Changes to a nanobody directed at a YezG family immunity protein

Target, a YezG family immunity protein from Eubacteriales: MMNDKIYQLIFDAVSDFLPEEWTDLIVYLEHGEEAYSYCFYVKTHGKYIKCFDLNIPEEKLLAAFARIEKKVSTERNKLDKCWSNMTMIIDGNGNMKTDFDYTDLSRGNYHYKKAWKKKYLV

Starting nanobody, numbered sequentially like the target: EVKLVESGGGLVQPGGSLRLSCAASGSVFRMVLMGWYRQTPGKQRDLVADIDIVDGTEYGDSVKGRFTISRDNTKNTVYLQMNSLKPEDTAVYYCYGRDRSLKRYWGQGTQVTVSS

Computed backbone of the complex, before any changes:
């Protein structure tokens, strides 16, 4: 079981990037052996915007993701079963939910990401 | 293609100082994160210090106040100034880095020995 404080650390790391008005935050943390794919989507004015489309300097996003990955990898390494993707969902009332996937993504993630977007970016 | 090249380890007496350096060669772009972990035999690698591309830093609890990490933005190089060294600082020190694709890199390691 991952330490409950990790979820607050993830939120704190991205919260400065969020627009003043937002209702939903969906964090995508995909873990591979040597690299990972991190992003988030924020719902504002009724639509989801990907973090890289929020007019944030790319280096600030990458630094934040590197810091998140460092903490997440420490906690993930303590688990009996290592997830390949974690989805963290925060709604406009402050409720938080996490989902874990164990699908093998080492040979590609295109279809996984497509299905993920349909599931979560509602 | 990216290599992390460490230097500056060695033998030093308690209370002494050492300066480690690590250069990321083979990268056109600056590394997003660079720093140092250390390992004693039979134990996991522990964070010593790191610095990110926007100059954020983090230190392991046991080295705060004694060690300082810095970087040269023009050379893709980080430096670890280690002051007030103690025998418990004896370890292999590994340079660690992440490129812009967030791929992980480790150096070969350099031995630091603090002993009379």
């Amino acid at each position: 079981m991952m330490n409950d404080k990790i979820y607050q650390l993830i939120f704190d790391a991205v919260s400065d990037f969020l627009p003043e008005e937002w209702t939903d935050l969906i964090v995508y943390l995909e873990h591979g052996e040597e690299a990972y794919s991190y992003c988030f989507y924020v719902k504002t004015h009724g639509k989801y915007i990907k973090c890289f489309d929020l007019n944030i300097p790319e280096e600030k996003l990458l630094a934040a993701f590197a810091r998140i990955e460092k903490k997440v990898s420490t906690e993930r390494n303590k688990l009996d079963k290592c997830w390949s993707n974690m989805t963290m969902i925060i709604d406009g009332n402050g409720n938080m939910k996490t989902d874990f996937d164990y699908t093998d993504l080492s040979r590609g993630n295109y279809h996984y990401k497509k299905a993920w977007k349909k599931k979560y970016l509602v | 293609e990216v290599k992390l090249v460490e230097s500056g380890g060695g033998l030093v007496q308690p209370g002494g100082s050492l300066r480690l350096s690590c250069a990321a060669s083979g990268s056109v772009f600056r590394m997003v994160l660079m720093g140092w972990y250390r390992q004693t035999p039979g134990k996991q690698r522990d964070l010593v210090a790191d610095i990110d591309i926007v100059d954020g830093t983090e230190y392991g609890d046991s080295v705060k106040g004694r060690f300082t990490i810095s970087r040269d933005n023009t050379k893709n190089t980080v430096y670890l100034q280690m002051n007030s060294l103690k025998p418990e600082d004896t370890a292999v020190y590994y340079c660690y880095g992440r490129d812009r694709s967030l791929k992980r890199y480790w150096g070969q390691g350099t031995q630091v020995t603090v002993s009379s």

All structures and outcomes here are computed predictions, and none has been tested experimentally.

1. The D52→G variant was predicted to bind far less avidly than the incumbent, the starting nanobody. In CDR2, D52 had rested against A63 and R67 of the target's helix and formed a salt bridge with R67. Glycine offers neither charge nor side chain, which probably explains why no reliable complex emerged. The change was dropped.

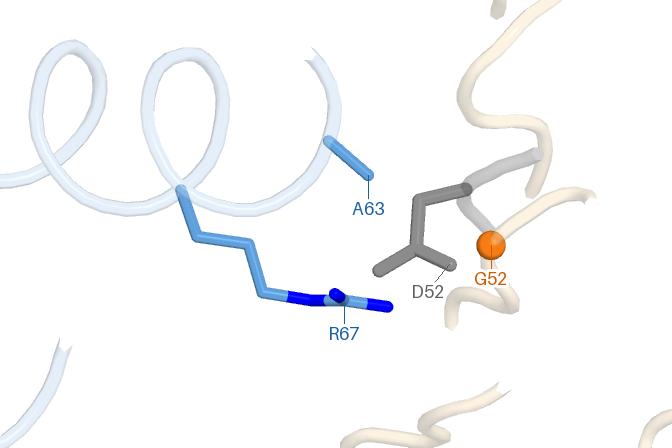
D52→G beside target A63 and R67, with the old side chain in gray, the new residue in orange and target residues in blue. Each close-up shows one of several predicted models, with close polar atoms joined by dashes; the description keeps to bonds found in a majority of the models.

2. Together, V32→I, L33→F and D50→S were predicted to strongly disfavor complex formation. In CDR1, V32 and L33 had touched target L62 and A66 respectively, while D50 in CDR2 had paired with target R67 and K70. The variant could not be placed with confidence and was discarded. Crowding in CDR1 and the lost negative charge were both plausible causes.

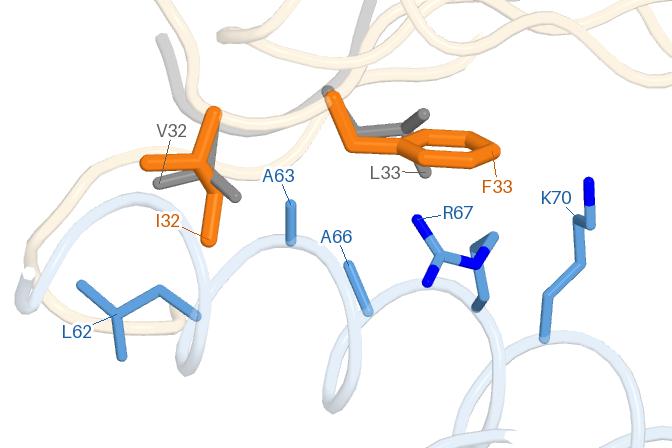
V32→I and L33→F near target L62, A63, A66, R67 and K70.

3. With R30→S, D52→L and K103→E, the modelled interaction was greatly weakened. R30 in CDR1 had formed a salt bridge with target E59, and K103 in CDR3 had grazed target E34, which a glutamate might repel. Leucine supplied bulk at position 52 but, like glycine, no charge for target R67. The binding geometry became uncertain, and the set was rejected.

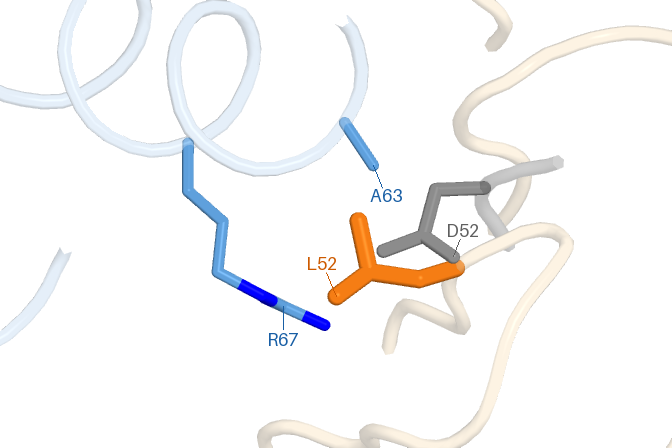
D52→L beside target A63 and R67.

4. Introducing L33→F, I53→S and L102→F was expected to lower binding sharply. L33 had lain against target A66, I53 in CDR2 against target E59, and L102 in CDR3 against target Y36 and F65. The rings may have been too bulky, or serine too small, but without a dependable model these effects could not be separated. The incumbent stayed.

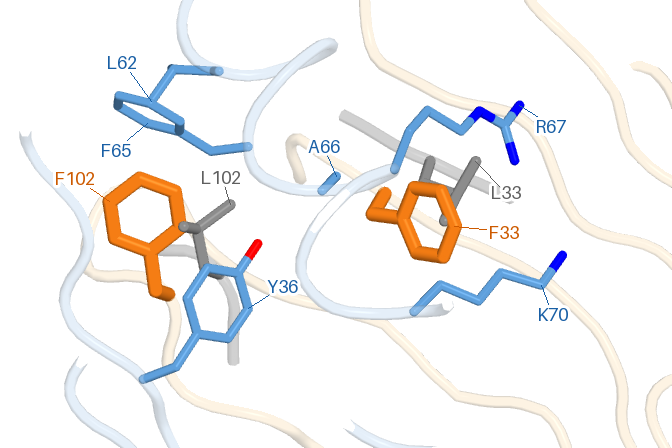
L102→F and L33→F among target Y36, L62, F65, A66, R67 and K70.

5. The design with V32→L, T57→S and R104→T was predicted to bind less avidly than the incumbent. L32 still met target L62, position 57 in CDR2 still only brushed target R67, and position 104 in CDR3 made no lasting contact with either side chain. Elsewhere, the binder's Y96 gained a hydrogen bond to target K70, but L33 left target A66 and R100 left target L62. That looser packing may have outweighed the gain, and nothing was kept.

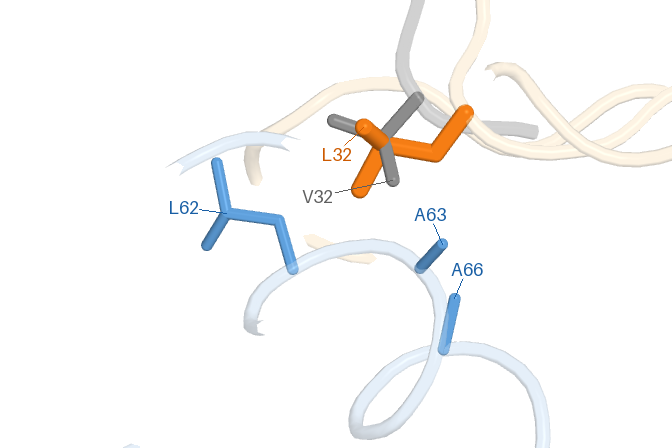
V32→L near target L62, A63 and A66.

6. Combining L33→I and D50→A was predicted to disfavor the complex heavily. Isoleucine branches closer to the backbone than leucine, altering the shape presented to target A66, and alanine cannot form D50's salt bridges with target R67 and K70. No credible arrangement of the partners was found, and both changes were set aside.

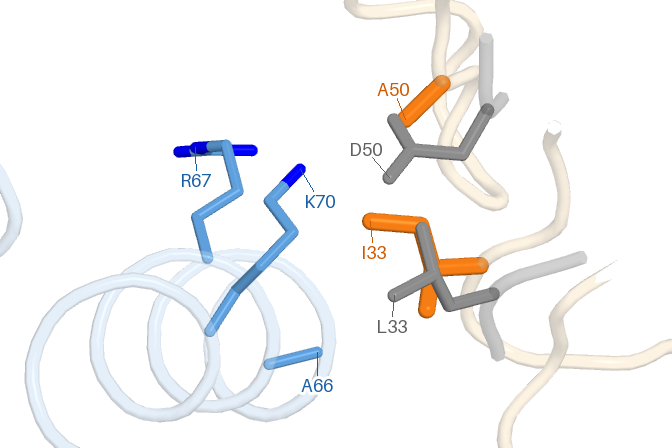
L33→I and D50→A facing target A66, R67 and K70.

7. In the D50→Q variant, the predicted interaction was much weaker, with no well-defined complex. Glutamine can form hydrogen bonds, but it is neutral and longer than aspartate. This lone change, also rejected, suggested that target R67 and K70 needed a negative charge here, and that losing it could have sufficed to undermine designs 2 and 6.

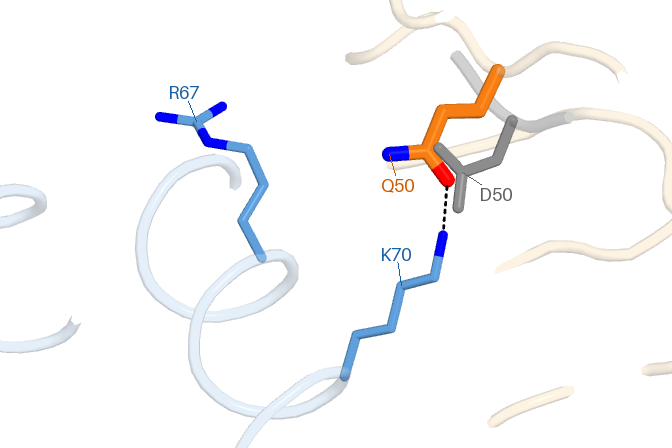
D50→Q facing target R67 and K70.

8. Introducing G56→L was expected to lower binding. This CDR2 position kept its backbone hydrogen bond to target R67, but the leucine added no contact, and the binder's L33 lost touch with target A66. Glycine tolerates backbone shapes that strain other residues, so the loop may have shifted the fit. G56 was retained.

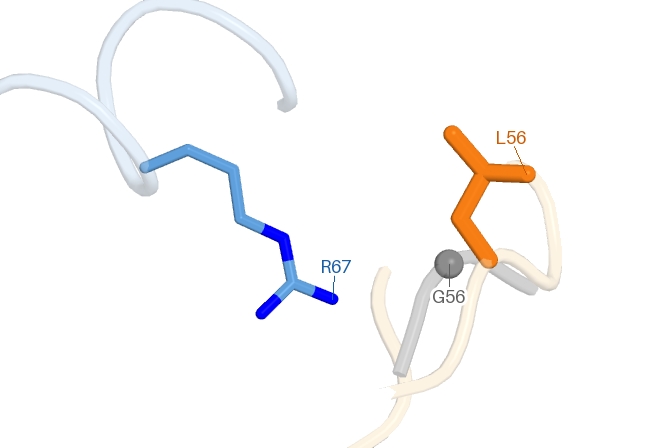
G56→L beside target R67.

9. The R98→I variant was predicted to bind more avidly than the incumbent. In CDR3, R98 had formed a salt bridge with target E69, whereas I98 settled against target A66. The binder's R104 took over the pairing with E69, and L33 gained contact with target R67. A compact nonpolar residue apparently suited the small alanine, while the charge pairing survived through another residue. This design became the incumbent.

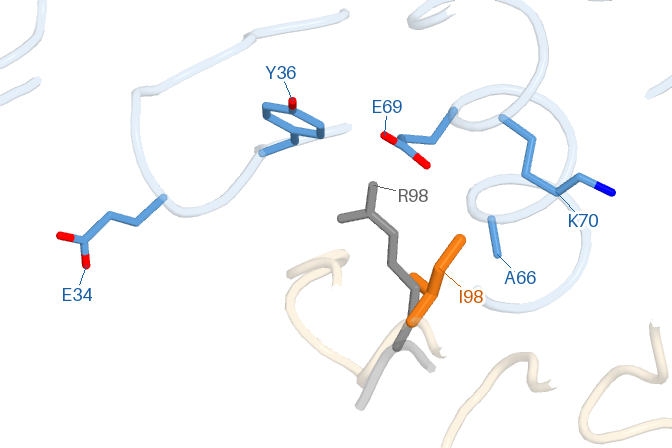
R98→I near target E34, Y36, A66, E69 and K70.

10. I53→T was predicted to disfavor complex formation. Isoleucine had leaned against target E59, and threonine instead formed a hydrogen bond to that residue's backbone. A polar group must give up water to make such a bond, so the exchange may not have repaid the lost nonpolar contact. I53 stayed.

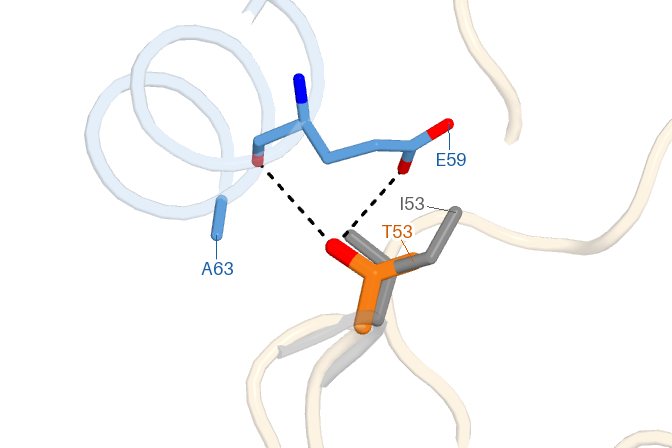
I53→T beside target E59 and A63.

11. With D50→T and I51→P, the computed interaction was severely weakened, and no trustworthy complex was obtained. Threonine removed the charge that had engaged target R67 and K70. I51 had only skimmed R67, but proline lacks a backbone NH and could have distorted the start of CDR2. Neither change was adopted.

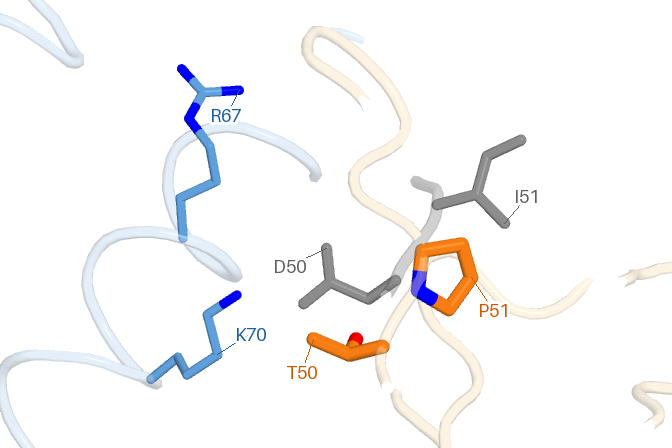
D50→T and I51→P near target R67 and K70.

12. Introducing L33→H, I98→M and S101→R was expected to lower binding greatly. In the incumbent, L33 lay against target A66, R67 and K70, I98 touched A66, and S101 in CDR3 made glancing contact with target A35 and Y36. A polar ring at position 33 might have fitted poorly, although the variant's uncertain placement left the cause open. The set was dropped.

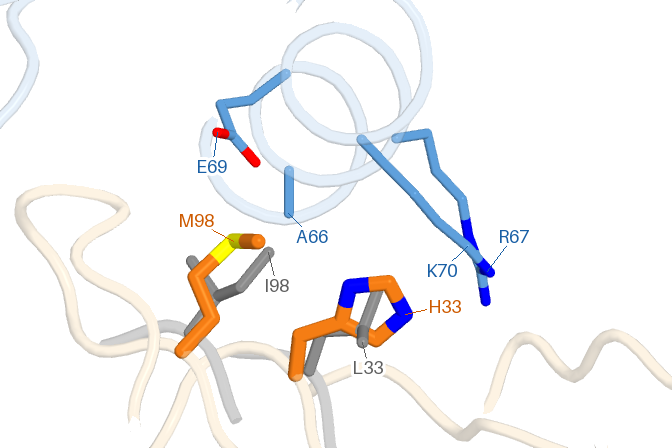
L33→H and I98→M near target A66, R67, E69 and K70.

13. The design with I98→M and R104→Q was predicted to bind more avidly than the incumbent. M98 kept the contact with target A66 and also reached target E69. Q104 replaced the salt bridge to E69 with a hydrogen bond and kept a hydrogen bond to target S73, but gave up arginine's contact with target Y36. The binder's L33 also withdrew from target A66 and R67. These mixed exchanges did not clearly explain the gain or assign it to either change. Both were carried forward.

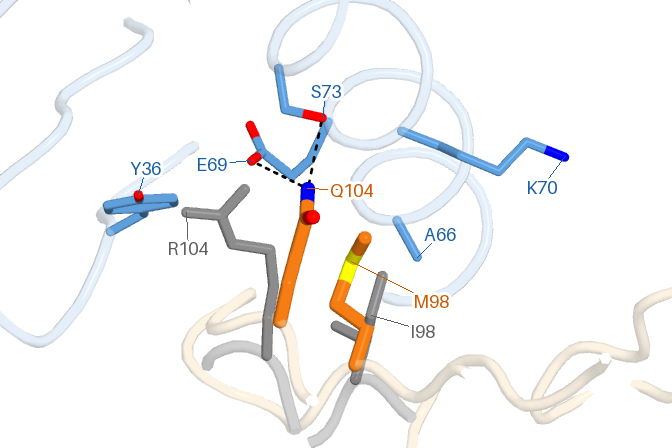
R104→Q and I98→M near target Y36, A66, E69, K70 and S73.

14. Together, Y96→L, M98→I and S101→R were predicted to favor complex formation. L96 in CDR3 rested against target K70, which tyrosine had hardly reached, and I98 touched target A66 and K70 in place of A66 and E69. R101 preserved the backbone-to-backbone hydrogen bond with target Y36, adding contact with target A35 and a hydrogen bond to the backbone of target E34. The binder's K103 bonded to the backbone of target E33 and L33 regained A66 and R67, while Q104 lost target S73.

The broader grip on helix and loop plausibly explained the gain, and this design became the incumbent. With M98 and R101 each now seen in an improved design, L33→H looked the likeliest problem in design 12.

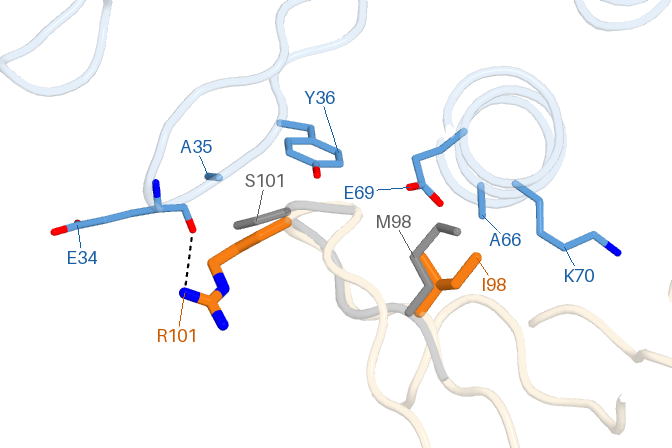
M98→I and S101→R near target E34, A35, Y36, A66, E69 and K70.

15. With D50→S, T57→I and L102→D, the predicted interaction was far weaker, and the partners had no convincing fit. L102 had nestled among target Y36, Y38, F65, A66 and E69, so aspartate would bring a negative charge into a largely nonpolar site beside a glutamate. T57 had scarcely met target R67. Losing D50's salt bridges could have been enough alone, and the incumbent stood.

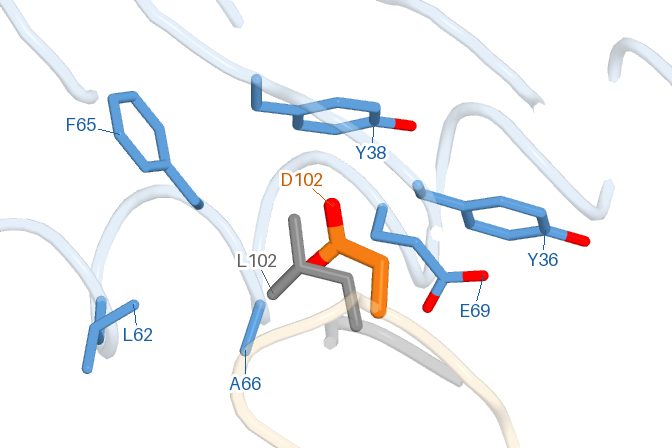
L102→D laid onto the earlier design's pose, with target Y36, Y38, L62, F65, A66 and E69.

16. Introducing D55→G and Q104→R was expected to lower binding markedly. Position 55 in CDR2 had no persistent target contact before or after, and R104 traded glutamine's hydrogen bond and close contact with target E69 for a salt bridge. Meanwhile, the binder's V32 and I98 lost target A66, and L96 lost target K70. That loosening probably mattered, but arginine had been accommodated in design 9, and a more flexible CDR2 could also have contributed. Both changes were rejected.

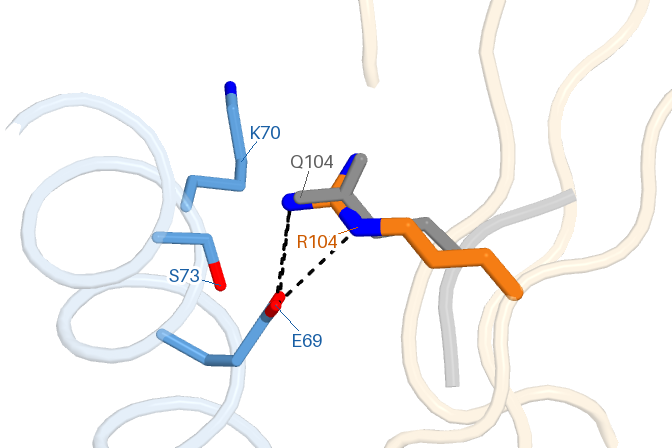
Q104→R near target E69, K70 and S73.

17. The design with D50→A, V54→I and G56→S was predicted to bind far less avidly than the incumbent. I54 in CDR2 added target A63 to valine's contacts with target E59 and K60. However, A50 lost the salt bridges to target R67 and K70, S56 lost the backbone hydrogen bond to R67, and the binder's E58 no longer paired with R67. The collapse of this network most likely outweighed the extra packing, and the set was discarded.

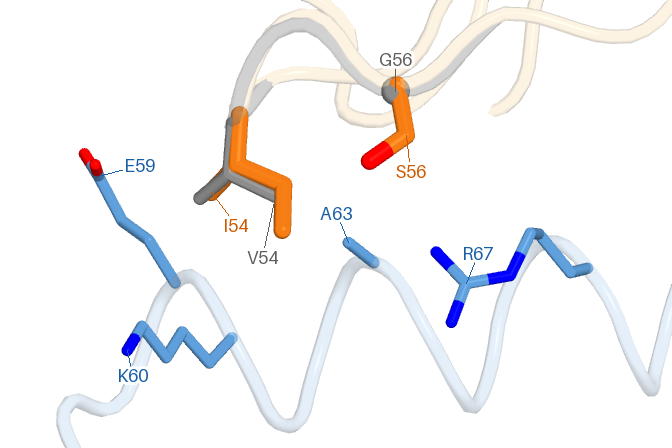
V54→I and G56→S near target E59, K60, A63 and R67.

The best design overall was design 14, with a confidently modelled interface and much stronger predicted binding than the start. It carried Y96→L, R98→I, S101→R and R104→Q, all in CDR3.

Final nanobody: EVKLVESGGGLVQPGGSLRLSCAASGSVFRMVLMGWYRQTPGKQRDLVADIDIVDGTEYGDSVKGRFTISRDNTKNTVYLQMNSLKPEDTAVYYCLGIDRRLKQYWGQGTQVTVSS

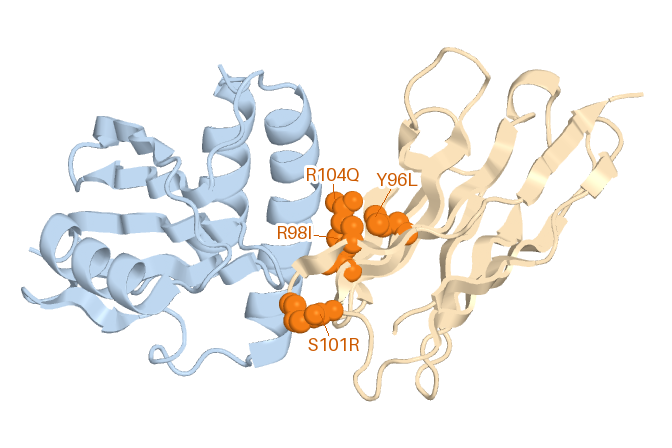
The whole final complex, with the target in pale blue, the binder in pale orange and side chains that differ from the start as orange spheres.

Against this target, the predictions favored an acidic CDR2 facing the helix's basic residues. The binder's D50, D52 and E58 all paired with target R67, with D50 and E58 also engaging K70, and E58 reaching K71. Every design that removed D50 or D52 fared far worse, including a lone change at each. Nearby, glycine was preferred to leucine at binder position 56, and isoleucine to threonine at 53.

The predictions also favored aliphatic side chains at binder positions 32, 33, 96 and 98, covering target L62, A66 and the hydrocarbon stems of R67 and K70, with L102 against the aromatic patch of target Y36, Y38 and F65. At the edges, the binder's R100 paired with target E58, R101 and K103 bonded to the target's loop backbone, and neutral Q104 served target E69. Support for most of these choices came from contacts or combined changes, so it was less direct. The predictions argued for avoiding neutral residues at 50 and 52, for caution over rings at 33 or a charge at 102, and against trading close packing on the helix for a new polar bond.